Biochemist: A lone tyrosine sits among the aliphatic and polar side chains of this site on Pullulanase C protein, from Gammaproteobacteria. The binder is a nanobody, and both chains are numbered sequentially, without an antibody scheme.

The target is: MKRLREQPQNILTYLSISPVLSGDKLLGYRLNPGKDASLFRQSGLQANDLAIALNGIDLRDQEQAQQALQNLADMTEITLTVEREGQRHDIAFALGDE

The starting nanobody is: AVQLQASGGGFVQPGGSLRLSCAASGFIFEIYSMGWFRQAPGKEREFVSYINGLASTTYYEDSVKGRFTISRDNSKNTVYLQMNSLRAEDTATYYCAASLSYSVRKFRAKVKYWGQGTQVTVSS

The predicted pose of the binder on its target:
């Protein structure tokens, strides 16, 4: 994850990110391993997790999601809230040069 | 830093065609909706076209429908506007735009990132 702050598109090496919509309503972002599965092996993420919040900010609200993602490069750690089998899980991981 | 770099404008006669490109960097392109707006001298900026991040939904302002086609190539972080059957009233600076809005209504109301414009001039 060490170059995410410089080039946020590099997250796509580690994550497949797909919006999930019901009509125009955003339900969240479906997460699966990218080409490099190391993030999934080293975190509590599981395939098909539905991301619904970032640092407590609701990703299903498009204005809040834009604000949260705009600030991502300045964060040293994040907590991602996902829905998995009808239950919520908070997954913390560090953003940094490791 | 977010950058949206539009190109492909120029001078063309009525009935001609141009293809605009907008190269994007600094954000996760494939989750953003993209669109085009235009502004003629002395007029307000107006919406032209929209494409969502999945490329599953497109929308066109009535005045360009059937003549303009929006598309995107997520592998190249680029959105395109193919403009056919150009008319004098299409003369404007064209701006590409991005936001996380997955409805065209919300996209039209609030754009997050604007590109530099590219000039399209349609004249005899």

What kind of evidence do we have?

Structural biologist: Every structure and every verdict on binding is computed, not measured.

Biochemist: What does I28M do in the nanobody's CDR1?

Structural biologist: Predicted binding is weaker than for the start. Ile28 rests against Pro8, Ile11 and Leu12 on a target helix, and the methionine variant cannot be placed reliably. That hydrophobic patch may prefer a branched side chain to a long, flexible one.

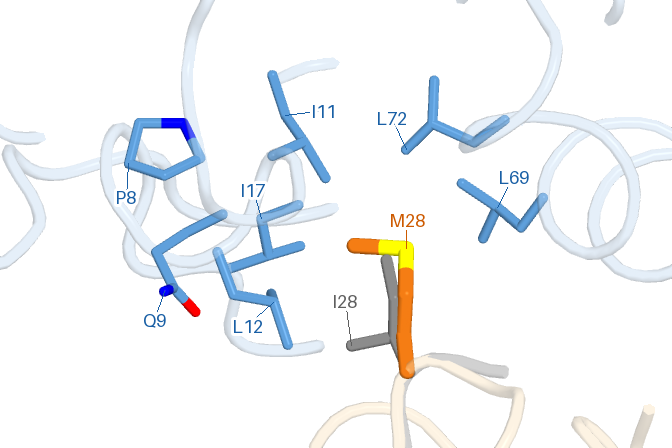
I28M near Pro8, Ile11 and Leu12, with the old side chain gray, the new one orange and target residues blue. Only one of the repeated predictions is pictured each time, with dashes for its possible hydrogen bonds; the description keeps to bonds found in a majority of the models.

Biochemist: And E30I, in the same loop?

Structural biologist: It is expected to hurt. Glu30 lies against the target's Leu12, which might seem a good partner for isoleucine. The variant's position is uncertain, though, so its contacts offer no explanation.

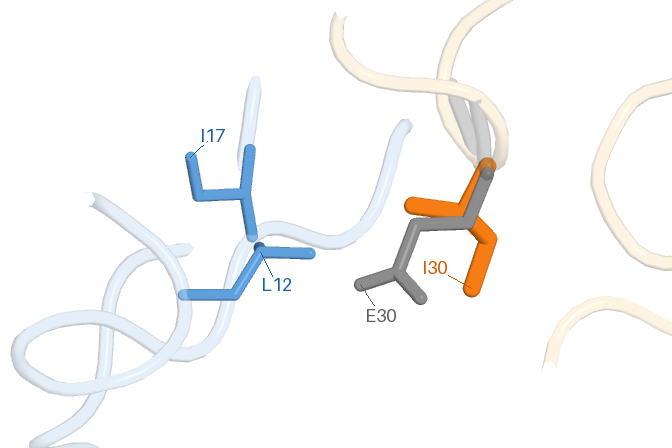
E30I, laid onto the earlier design's pose, beside target Leu12 and Ile17.

Biochemist: How does Y102R fare in CDR3?

Structural biologist: It weakens predicted binding. Tyr102 contacts the target's Pro19, Leu21, Leu26 and Gln62, and its backbone hydrogen-bonds to that glutamine. No dependable arrangement emerges with arginine, whose charge probably suits this largely nonpolar surface poorly.

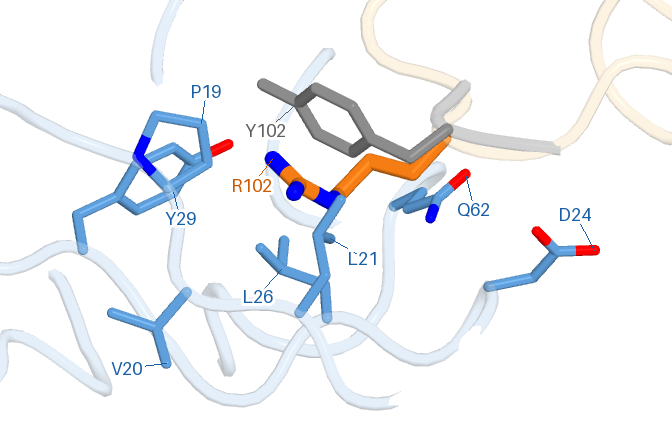
Y102R, overlaid on the earlier pose, with target Pro19, Leu21, Leu26 and Gln62.

Biochemist: What about G26Y in CDR1?

Structural biologist: Binding is predicted to be weaker. Gly26 only grazes the target's Pro8 and Gln9. Tyrosine may be too bulky or may restrict the loop's backbone, but the modelled complex is too uncertain to tell.

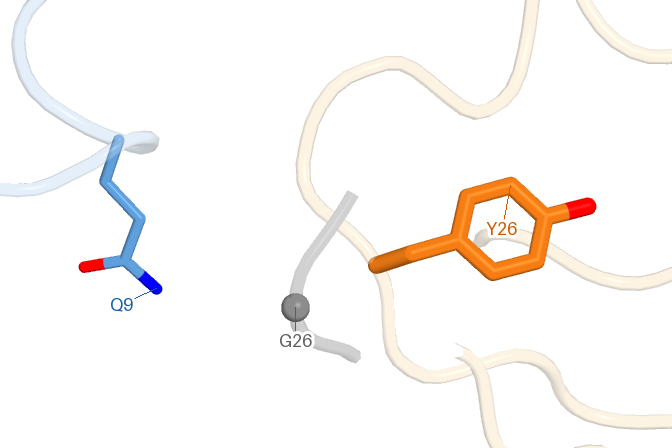
G26Y beside target Gln9.

Biochemist: What happens with L100H in CDR3?

Structural biologist: That mutation is expected to hurt. Leu100 sits against Ala65 and Gln66 on a target helix, with a backbone hydrogen bond to Gln66. The histidine variant has no trustworthy placement; a polar ring is plausibly a poor substitute for aliphatic packing.

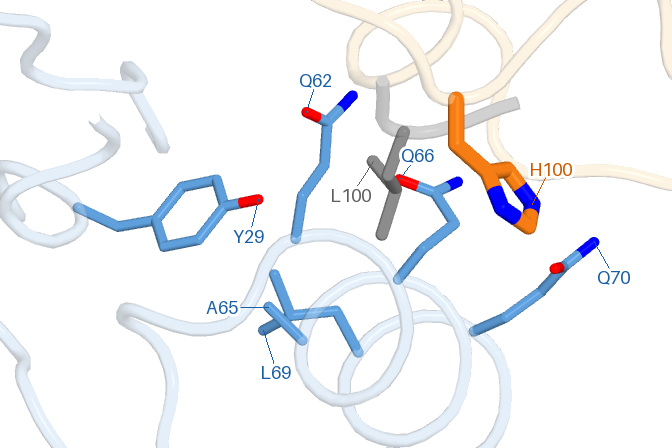
L100H with target Ala65, Gln66 and Leu69.

Biochemist: And S103Y, further along that loop?

Structural biologist: Modelled binding is weaker. Ser103 lies against Asp24 in a target loop. There may be too little room for a ring, although it is unclear how this variant would sit.

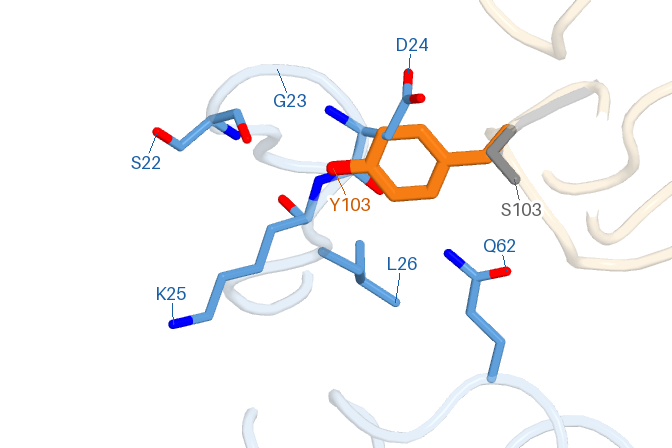
S103Y, superimposed on the earlier pose, near target Asp24 and Lys25.

Biochemist: In CDR2, what does L54R do?

Structural biologist: It is predicted to hurt, so the start remains the best design so far. Leu54 makes a nonpolar contact with Pro19 on a target strand. Arginine gives no convincing complex, perhaps because it brings a charge to that hydrophobic spot.

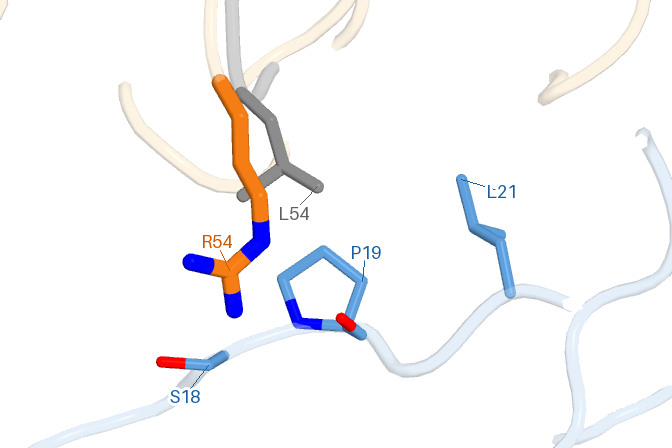
L54R, laid onto the earlier pose, near target Pro19 and Leu21.

Biochemist: And G53P, next door?

Structural biologist: Predicted binding is much stronger, and this becomes the best design so far. Gly53 has no consistent contact, whereas proline settles against the target's Pro19. The binder's Tyr102 gives up that residue, and its Gly26 gains a backbone hydrogen bond to target Gln9. Proline probably supplies nonpolar surface while stiffening CDR2.

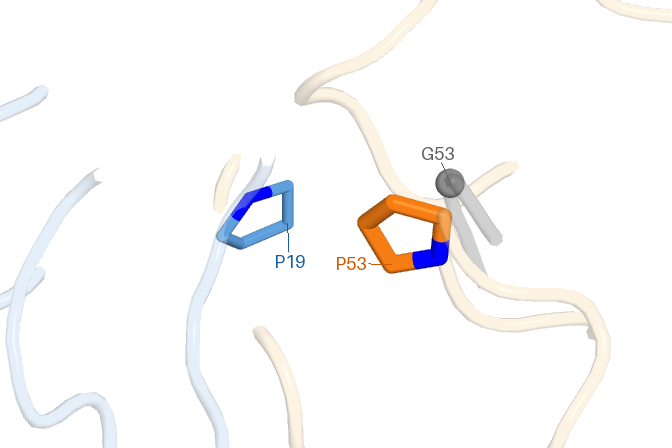
G53P beside target Pro19.

Biochemist: With Pro53 carried forward, what does L100E do?

Structural biologist: It is expected to hurt badly. Glutamate still touches the target's Gln66 but loses leucine's backbone hydrogen bond to it, and lies close to the target's Glu63. Repulsion between the negative charges is a likely contributor.

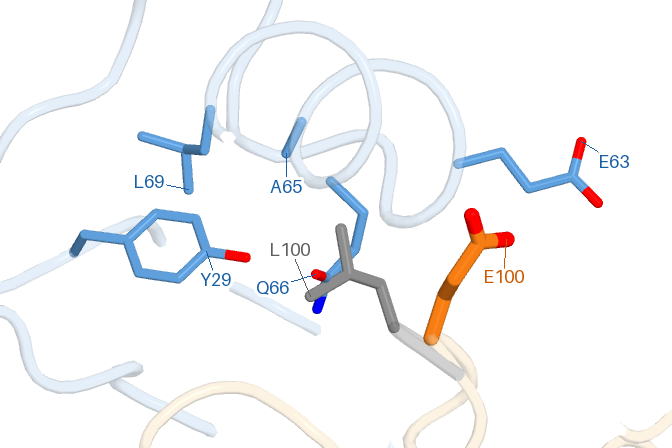
L100E with target Glu63, Ala65 and Gln66.

Biochemist: How about Y102S?

Structural biologist: Predicted binding is far weaker. In the best design so far, Tyr102 contacts the target's Leu21, Leu26 and Gln62 and hydrogen-bonds to Tyr29, the site's lone tyrosine. The serine variant cannot be positioned with confidence, and may offer too little nonpolar surface for the leucines.

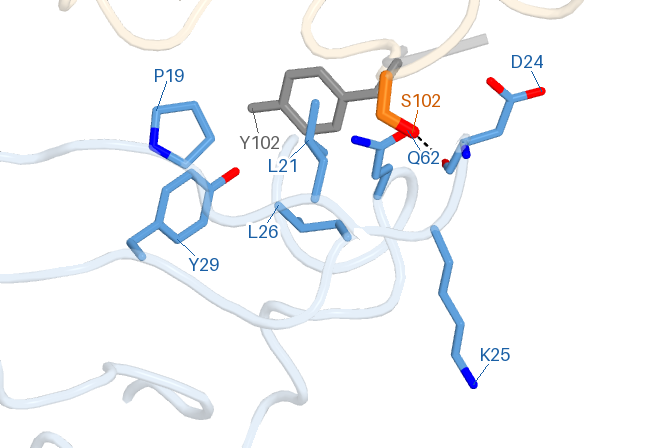
Y102S among target Leu21, Leu26, Tyr29 and Gln62.

Biochemist: What is the outcome for G26A?

Structural biologist: Computed binding is weaker. Glycine's backbone hydrogen bond to target Gln9 disappears, and alanine makes no lasting contact. The binder's Leu54 also leaves target Pro19. Since tyrosine fares poorly here too, the loop may need glycine's conformational freedom.

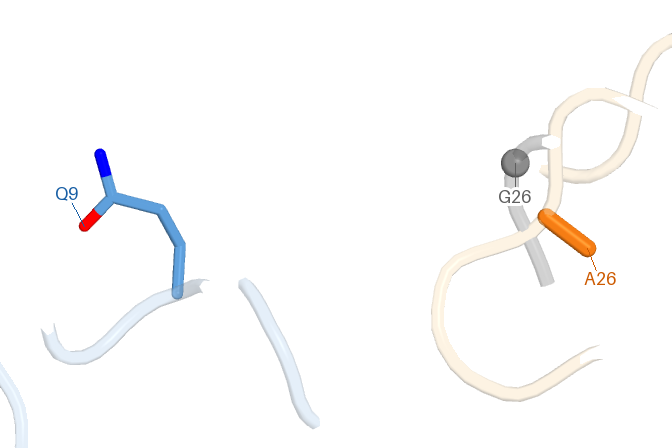
G26A beside target Gln9.

Biochemist: And S56G in CDR2?

Structural biologist: The prediction is that it hurts. Neither residue holds a contact with the target, and the binder's Leu54 and Tyr102 actually gain packing, so the contacts don't explain it. Glycine might make this loop too mobile.

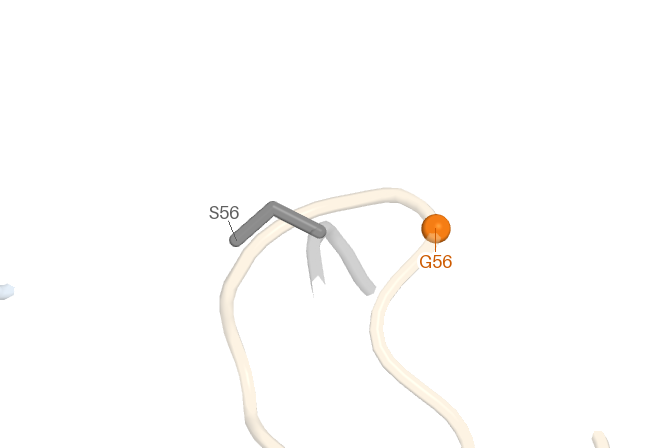
S56G, with no target residue close enough to be drawn.

Biochemist: What does Y113F do in CDR3?

Structural biologist: Predicted binding is essentially unchanged, and tyrosine stays. Tyr113 has no stable contact in this design, and phenylalanine merely brushes the target's Gln66 and Gln70. The binder's Gly26 loses its bond to target Gln9, and its Lys112 stops packing against Gln70, at no evident net cost.

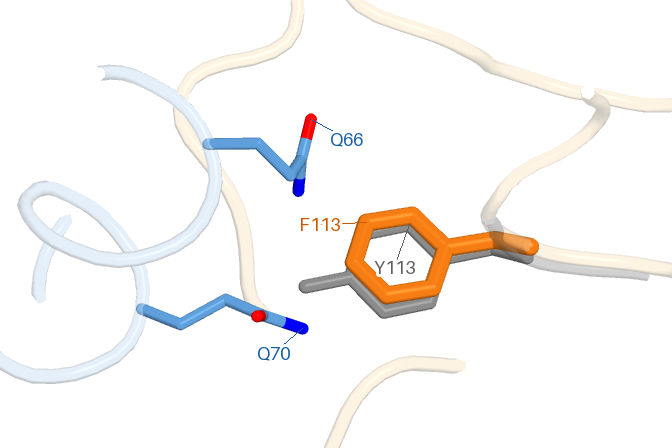
Y113F near target Gln66 and Gln70.

Biochemist: Back in CDR1, how does I28T compare?

Structural biologist: Binding is predicted to be much weaker. Isoleucine covers the target's Ile11 and Leu12, while the smaller, more polar threonine reaches only Leu12. Other losses include the salt bridge from binder Lys110 to target Glu63. Taken with the methionine result, this suggests that both shape and hydrophobic bulk matter.

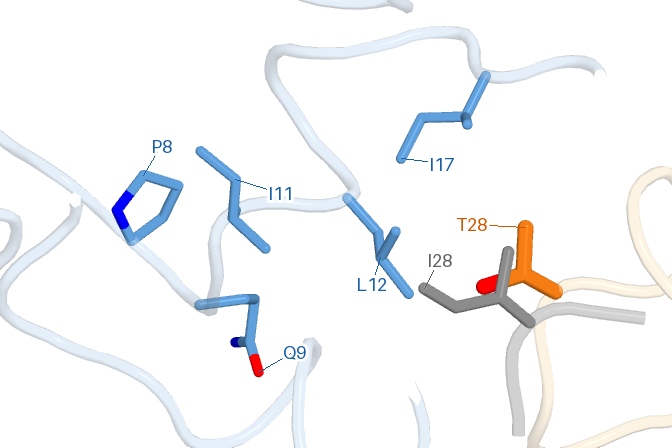
I28T with target Pro8, Ile11 and Leu12.

Biochemist: What about K112D, a charge reversal in CDR3?

Structural biologist: It is expected to help, and it joins Pro53 in the best design so far. Lys112 touches the target's Gln66 and hydrogen-bonds to Gln70; aspartate keeps only the Gln66 contact. However, the binder's Tyr32 now packs against and hydrogen-bonds to Gln66, and its Ile28 reaches target Pro8. The shorter side chain may let the loops settle differently, outweighing the loss of the binder's Gly26 hydrogen bond and Lys110 salt bridge.

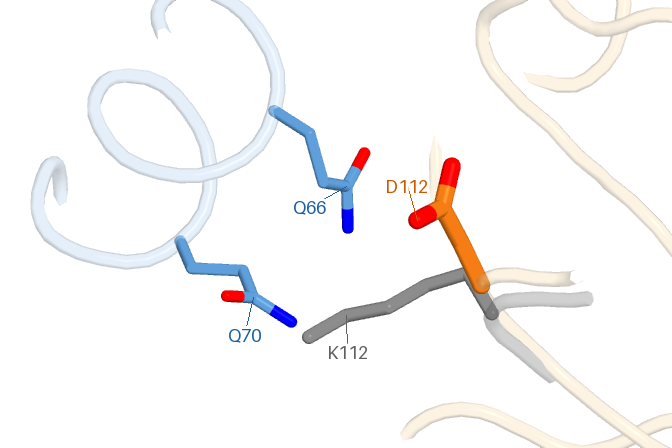
K112D beside target Gln66 and Gln70.

Biochemist: On that background, what does S101L do?

Structural biologist: It makes predicted binding weaker. Ser101 in CDR3 hardly reaches the target's Gln62, while leucine rests against it, and binder Lys106 gains a salt bridge to target Glu63. But the binder's Tyr32 lets go of target Gln66, and its Leu100 leaves target Ala65. The new contacts seem to displace more useful ones.

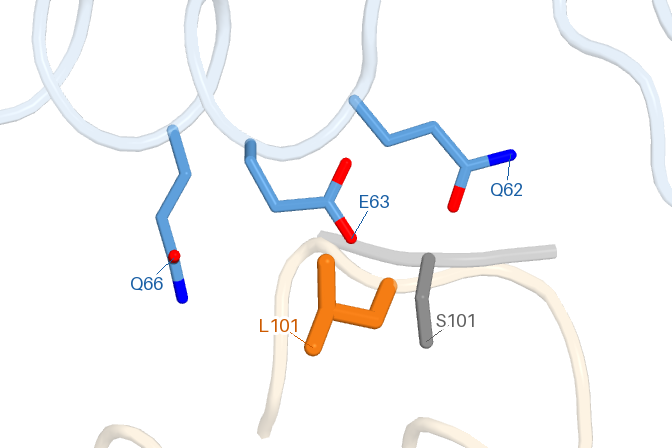
S101L near target Gln62, Glu63 and Gln66.

Biochemist: And Y102T?

Structural biologist: Predicted binding is stronger, so the mutation is kept. Threonine gives up tyrosine's contacts with the target's Pro19, Leu26 and Tyr29 but retains Leu21. It hydrogen-bonds to the backbone of target Asp24, and to Gln62 through both its side chain and its backbone. The binder's Leu100 gains packing with target Leu69 and a backbone bond to Gln62, while its Leu54 shifts from Pro19 to Leu21. Threonine's methyl group may provide packing that serine lacks, though the serine variant also lacks Asp112.

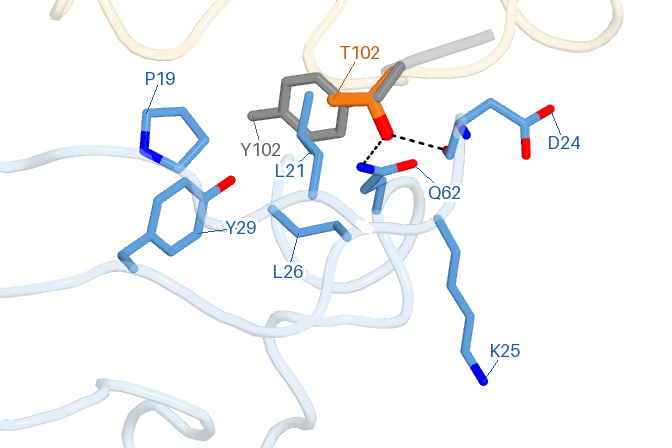
Y102T among target Leu21, Asp24, Tyr29 and Gln62.

Biochemist: What does L100P do?

Structural biologist: It is expected to hurt severely. Leu100 now lies along the target's Ala65, Gln66 and Leu69, with its backbone bonded to Gln62. The proline variant finds no reliable fit. Proline has less reach, lacks a backbone NH and constrains the loop, any of which could matter.

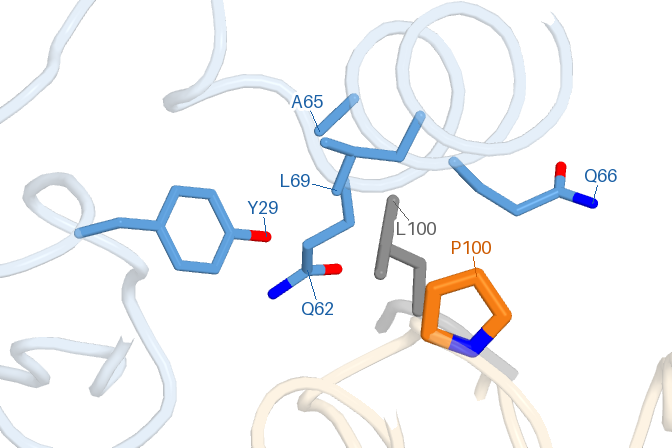
L100P with target Gln62, Ala65, Gln66 and Leu69.

Biochemist: Which design ranks highest overall?

Structural biologist: The one combining G53P, Y102T and K112D. Its predicted binding is far stronger than the start's, and its interface is modelled with confidence.

Its sequence is: AVQLQASGGGFVQPGGSLRLSCAASGFIFEIYSMGWFRQAPGKEREFVSYINPLASTTYYEDSVKGRFTISRDNSKNTVYLQMNSLRAEDTATYYCAASLSTSVRKFRAKVDYWGQGTQVTVSS

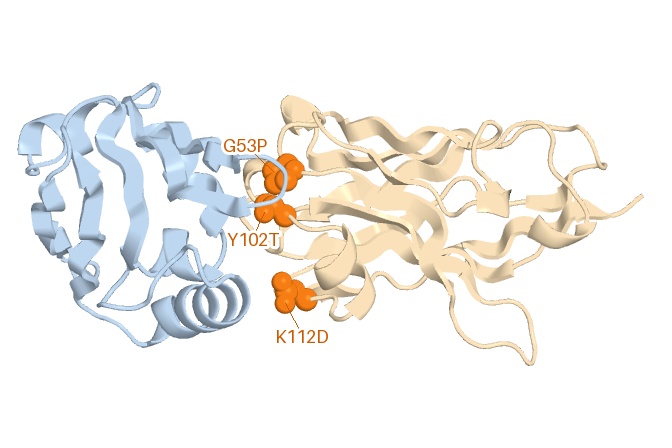
The final complex, target pale blue and binder pale orange, with the side chains changed by G53P, Y102T and K112D as orange spheres.

Biochemist: So what does this target want from a binder?

Structural biologist: The predictions favor well-fitted nonpolar side chains from each loop. In CDR1, Ile28 covers the target's Pro8, Ile11 and Leu12, and Ile31 meets target Ile17 and Tyr29. In CDR2, Pro53 and Leu54 cover target Pro19 and Leu21. In CDR3, Leu100 lies on the target helix around Ala65 and Leu69.

They also favor hydrogen bonds to that helix's glutamines: binder Thr102 to Gln62, and binder Tyr32 and Tyr113 to Gln66, with a short Asp112 alongside.

On the binder, they favor keeping Gly26, Glu30, Ser56, Ser101 and Ser103. They argue against methionine or threonine at 28, arginine at 54, arginine or serine at 102, and histidine, proline or a negative charge at 100, near the target's Glu63.